The target was a DUF951 domain-containing protein from Bacillota.

Target sequence: MLLKRKKNKSGGENSMADFIRYHTGDTVQLKKAHPCGSDEWEVMRTGVDFIIICKGCGHRVMVPRPKFEKSVKKILQRAEKES

Starting nanobody binder, numbered sequentially along the chain: QVQLQESGGGLVQAGGSLRLSCAASGITFSGNLLAWYRQTPGKQRERIAIISDYGNTKYVDSVKGRFTISRDDAKNTMYLQMNSLIPEDTAVYYCNLAYFSGLDYEDFWGRGTQVTVSS

All structures and outcomes described here were predicted by a model, and none was measured in an experiment.

The first mutant was N56Y/L103V. The binder's N56, in CDR2, only grazed target C57 and G58, while L103, in CDR3, rested against target L30 and V63. For binding to the target, the pair was predicted to be detrimental, and it was dropped. The model could not place this mutant reliably. Valine may have been too short to reach the hydrophobic patch, or tyrosine too bulky for its site.

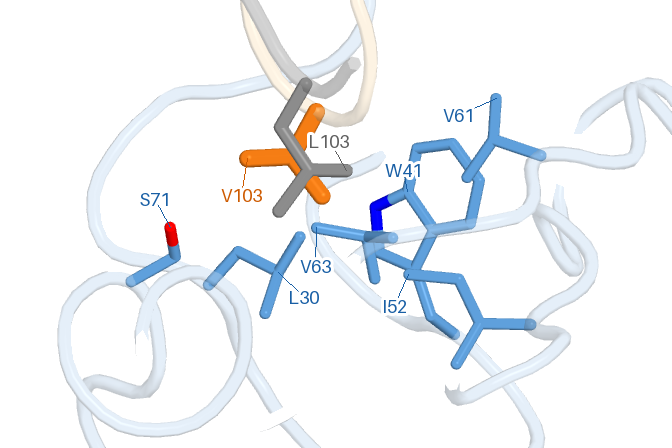
L103V is shown with the old side chain in gray, the new one in orange and target residues, including L30, W41 and V63, in blue. Dashes in these pictures mark polar contacts in a single prediction; the text goes by what most predictions agree on, which may be fewer bonds.

D53P/L103H replaced the same leucine along with CDR2's D53, which hydrogen-bonded to target H59. The model said that this weakened the interface, so the starting design stayed. No dependable bound structure emerged. Proline could not have supplied the aspartate's hydrogen bond, and histidine is more polar than leucine, so either change might have been responsible.

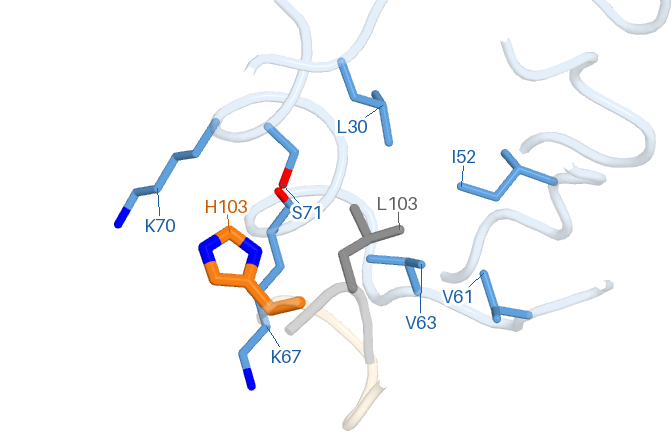
L103H is shown near target L30, V61, V63 and K67.

E106R reversed the charge of a CDR3 residue that had no lasting contact with the target. With this change, binding was expected to increase, and the mutant became the running best. R106 made no lasting contact either. Elsewhere, binder L33 gained contact with target C36, and binder S52 settled against target C57 and hydrogen-bonded to its backbone, while binder K58 lost touch with that cysteine. The benefit was presumably indirect, perhaps through loop shape or overall charge.

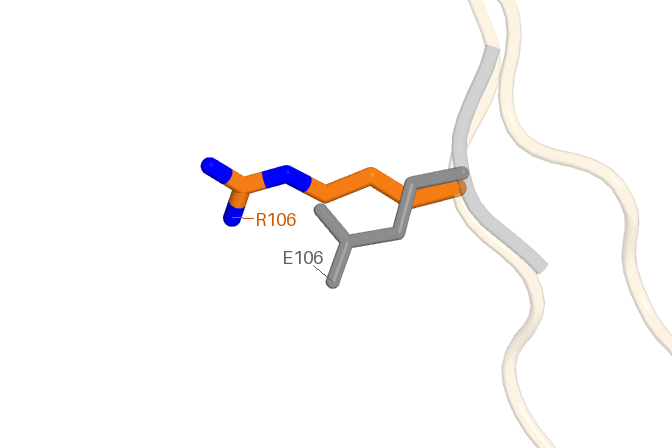
E106R is shown with no target residue near enough to be drawn.

A98K put a long, charged side chain in place of a CDR3 alanine that touched target P35. The predicted effect was that binding got neither appreciably stronger nor weaker, and the running best kept its alanine. The lysine still touched P35. Binder L33 traded target C36 for H34 and H59, and binder D53 lost its hydrogen bond to H59, so gains and losses may have cancelled.

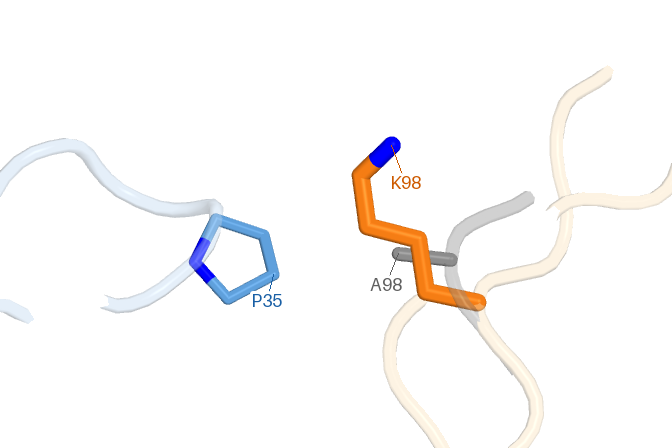
A98K is shown beside target P35.

Y105L changed another CDR3 residue lying against target P35. The model's call was that binding went sharply down, and the tyrosine stayed. The mutant's position on the target was too uncertain to read contacts from. Aromatic rings often stack well on proline, and leucine probably could not replace that flat face.

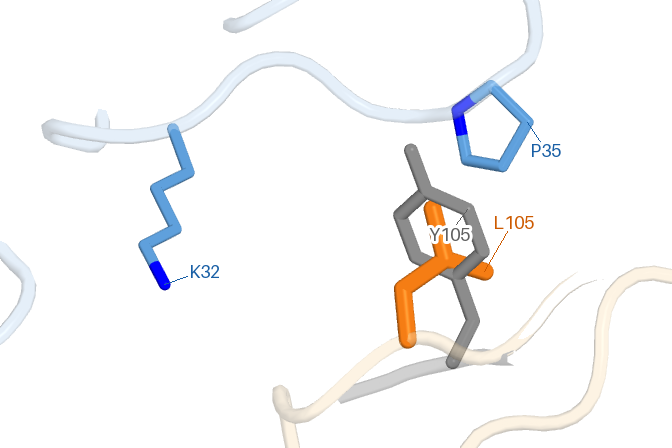
Y105L is shown with target K32 and P35.

S52Y enlarged the CDR2 serine that sat against target C57 and hydrogen-bonded to its backbone. As modelled, this change in the binder greatly weakened binding, and it was discarded. No convincing complex was found. A tyrosine probably could not fit where a small hydroxyl side chain had approached the target's main chain so closely.

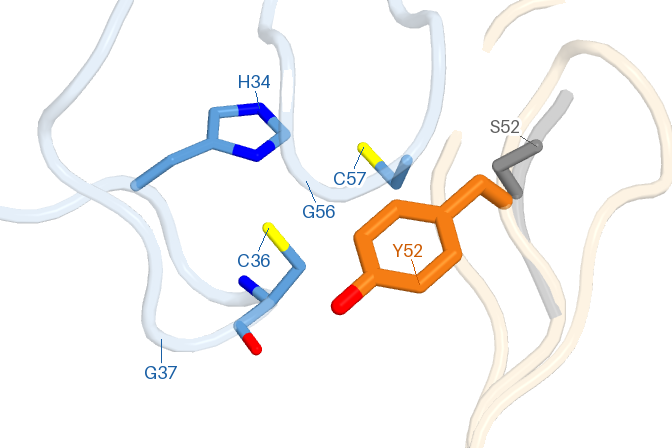
S52Y, laid onto the earlier design's pose, is shown with target H34, C36, G56 and C57.

D104I removed the CDR3 aspartate that formed a salt bridge with target K67. For binding, the change was predicted to be highly detrimental, and it was not kept. The model did not settle on a binding geometry. The likely cost was the lost charge pair, since isoleucine offered nothing to the lysine's positive tip.

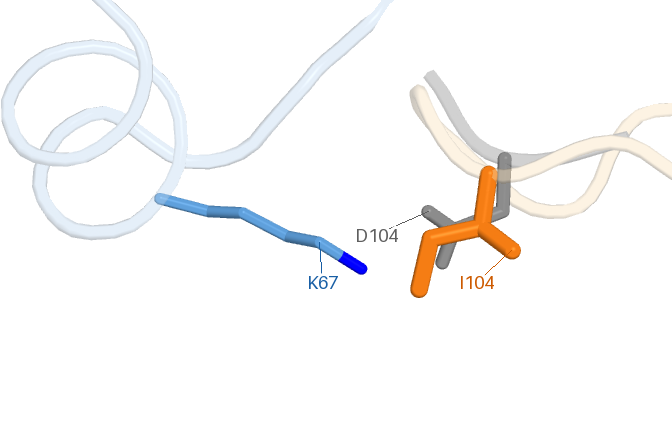
D104I is shown next to target K67.

I50V/D53S shortened two CDR2 side chains: I50, which touched target C36, and D53, which lay against target H59 and hydrogen-bonded to it. The model said that the pair weakened the interface, leaving the E106R design as the running best. The new contacts could not be assigned with confidence. Either shorter residue may have fallen out of reach of its partner.

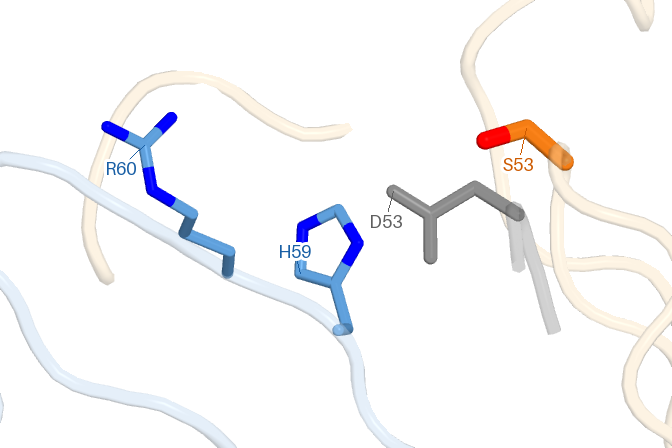
D53S is shown with target H59 and R60.

Y54V/N56V also altered CDR2, where Y54 lay across target G58, H59 and R60, and N56 by now hydrogen-bonded to the backbone of target C57. With both valines in place, binding was expected to increase greatly over the running best, and both were carried forward. V54 touched only G58, and V56 rested against C57 without the hydrogen bond. These reduced contacts did not explain the gain. Compact, branched side chains may have let the loop sit more comfortably, but neither change could be credited alone.

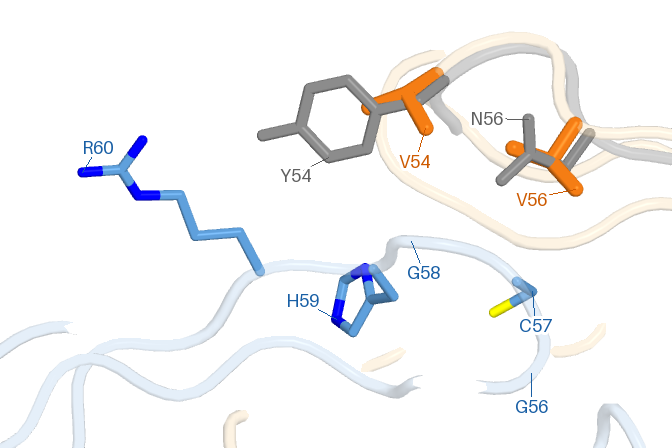
Y54V/N56V is shown along target G56, C57, G58, H59 and R60.

Y105L was then tried on this new background, where the tyrosine still met target P35. The predicted effect was that binding got much weaker, so Y105 was retained. Leucine kept the contact with P35, but binder L103 lost target W41 and K67, and binder L33 shifted from target C36 to H34. Merely touching the proline seemed insufficient, and the ring may also have helped hold CDR3 in position.

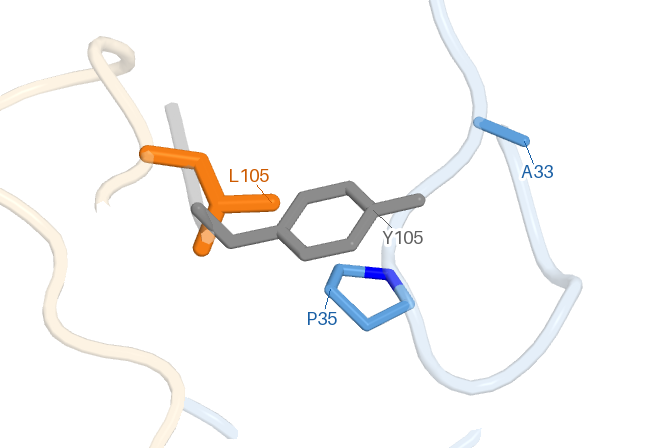
Y105L is shown with target A33 and P35.

L33P changed the CDR1 leucine that covered target P35 and C36. The computed call was that binding fell steeply, and the change was rejected. The mutant had no trustworthy placement on the target. Proline has less reach than leucine and lacks a backbone NH, so it may have both removed hydrophobic contact and distorted the binder locally.

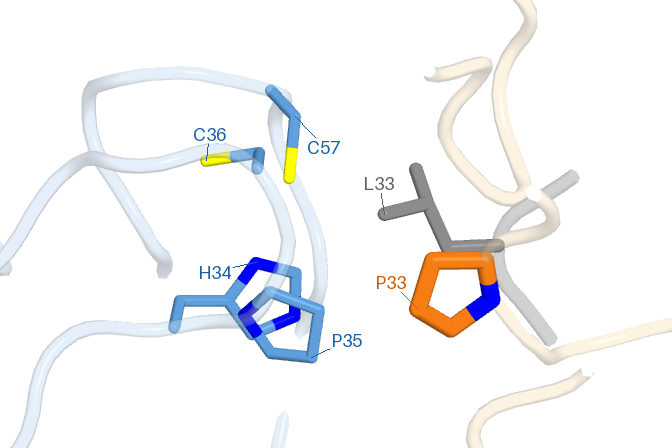
L33P is shown near target H34, P35, C36 and C57.

A98K came up again, now alongside the two CDR2 valines, with the alanine still touching target P35. This time the change in the binder greatly strengthened predicted binding, and it joined the running best. K98 touched P35 and formed no salt bridge with the target. The backbone of binder G31 gained a hydrogen bond to target H59, binder L33 moved from target C36 to H34 and H59, and framework R47 let go of C36. Because the same change had been about neutral earlier, its value apparently depended on the remodelled CDR2, which may have allowed CDR1 to approach H59.

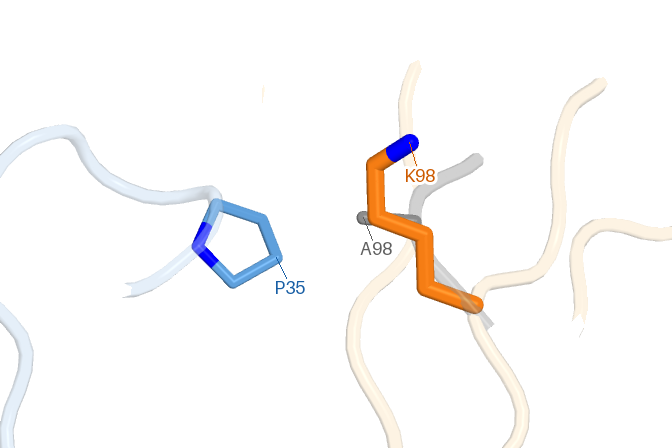
A98K is shown next to target P35.

L103Q put a polar amide where the binder's leucine nestled among target L30, W41 and V63. For binding to the target, it was predicted to be strongly detrimental, and the leucine stayed. Glutamine kept V63 and hydrogen-bonded to target S71, but gave up L30 and W41. Binder L33 and I50 also lost target P35, and binder D53 replaced G31 in hydrogen-bonding to target H59. The new polar contacts apparently could not pay for leaving the hydrophobic patch.

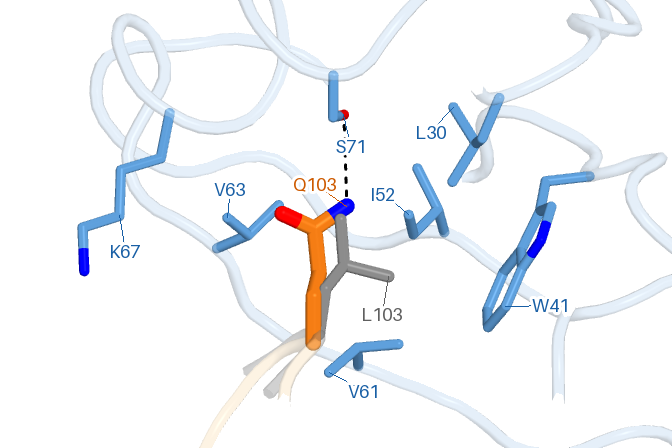
L103Q is shown among target L30, W41, V63 and S71.

I50R introduced a charge at the CDR2 isoleucine, which by this point leaned on target P35. The model said that it weakened the interface severely, and it was set aside. Arginine instead contacted target C36 and hydrogen-bonded to its backbone. Binder L33 lost target H34 and H59, and the hydrogen bond to H59 again passed from binder G31 to D53. The long side chain may have nudged CDR1 away from the histidines.

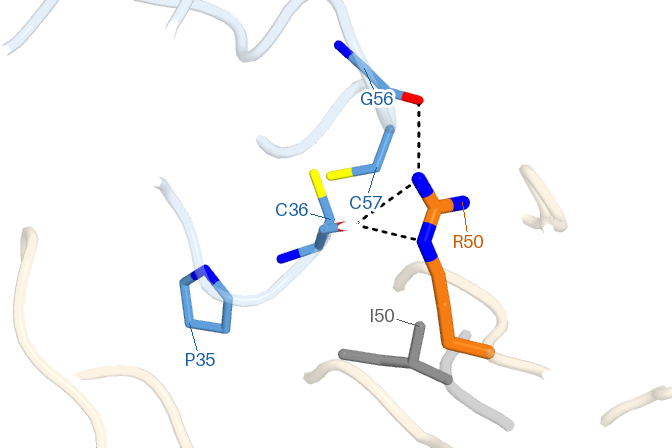
I50R is shown with target P35, C36, G56 and C57.

K98V/G102F combined two CDR3 changes, at the lysine touching target P35 and at a glycine that only skimmed target V61, M62 and V63. For this mutant, binding was expected to drop far below that of the running best, and neither change was kept. V98 still met P35, and F102 spread over target M62, V63, P64 and K67. Binder I50 gained target C36 and binder D53 hydrogen-bonded to target H59, but CDR1 lost the G31 hydrogen bond and L33's contacts with target H34 and H59. That loss may have outweighed the added surface, although it could not be traced to one change.

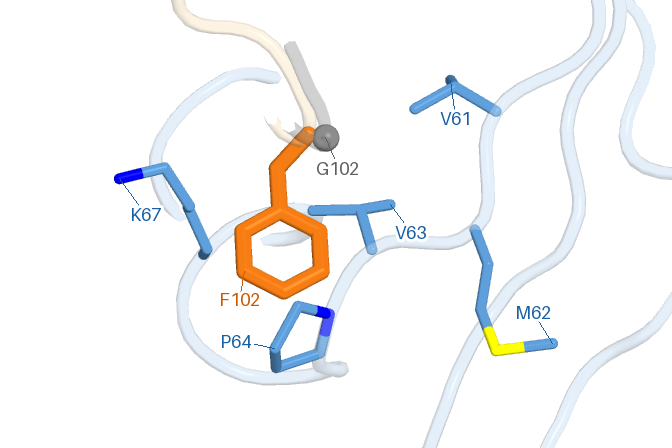
G102F is shown with target V61, M62, V63, P64 and K67.

D53E lengthened by one carbon the CDR2 aspartate resting against target H59. The predicted effect was that binding got far weaker, so D53 remained. Glutamate kept the contact and added a hydrogen bond to H59, and binder I50 gained target C36. However, binder G31 lost its own bond to H59, and binder L33 lost both target histidines. The longer acid may have competed with CDR1 for H59.

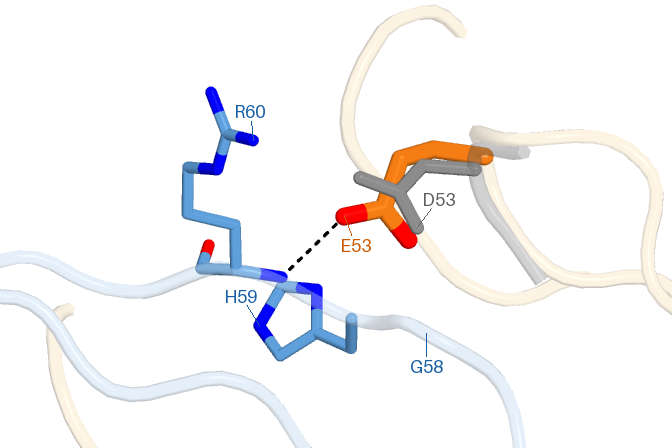
D53E is shown beside target G58, H59 and R60.

G31R/F100S replaced the CDR1 glycine whose backbone bonded to target H59 and the CDR3 phenylalanine that covered target H34, P35 and H59. The model's call was that binding went down, and the pair was not adopted. R31 only brushed H59, while S100 and binder D53 hydrogen-bonded to it. Binder Y105 gained contact and a hydrogen bond with target H34, but binder L33 and I50 lost P35. Losing the aromatic cover, the glycine's backbone freedom or both could have accounted for the decline.

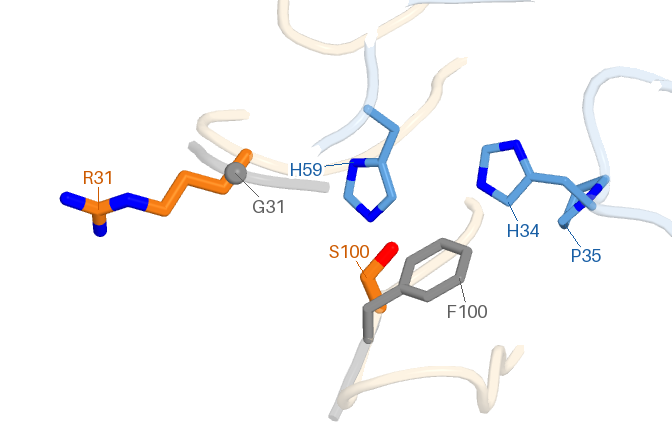
G31R/F100S is shown with target H34, P35 and H59.

The best design overall carried Y54V/N56V/A98K/E106R. It was predicted to bind far better than the starting nanobody, and its interface was modelled with confidence.

Its sequence was: QVQLQESGGGLVQAGGSLRLSCAASGITFSGNLLAWYRQTPGKQRERIAIISDVGVTKYVDSVKGRFTISRDDAKNTMYLQMNSLIPEDTAVYYCNLKYFSGLDYRDFWGRGTQVTVSS

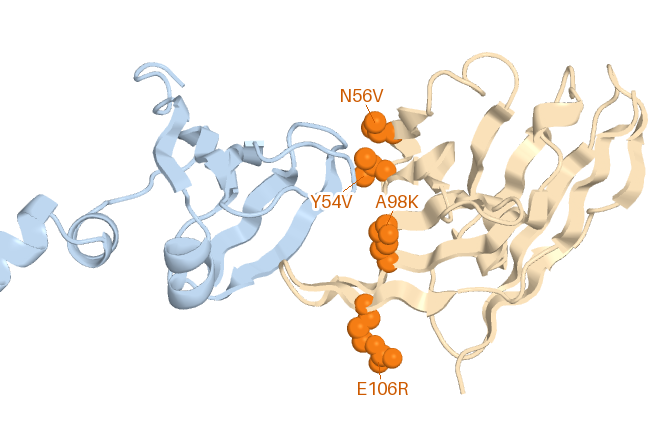
The whole final complex is shown with the target in pale blue, the binder in pale orange and the side chains that differ from the start as orange spheres.

Taken together, the predictions favored a binder that surrounded target H34, P35 and H59 with largely nonpolar surface, supplied by aliphatic L33 and I50 and aromatic F100 and Y105. Around this core, the binder's G31 backbone hydrogen-bonded to target H59, and its R47 and K58 bonded to the backbone of target P35 and C36. Along target C57 to H59, compact CDR2 residues were preferred: serine at 52, aspartate at 53 and the valine pair at 54 and 56. In CDR3, the model favored leucine at 103 for the target's L30, W41 and V63 patch, an acid at 104 for target K67, arginine at 106 despite its lack of steady contact, and lysine at 98 once the valines were present.

The predictions argued against proline at binder position 33, arginine at 50, bulk at 52, a longer acid at 53, a polar residue at 103, and removing the charge at 104 or the ring at 105. They also disfavored mutants that gained hydrogen bonds or extra contact while CDR1 lost its hold on target H59.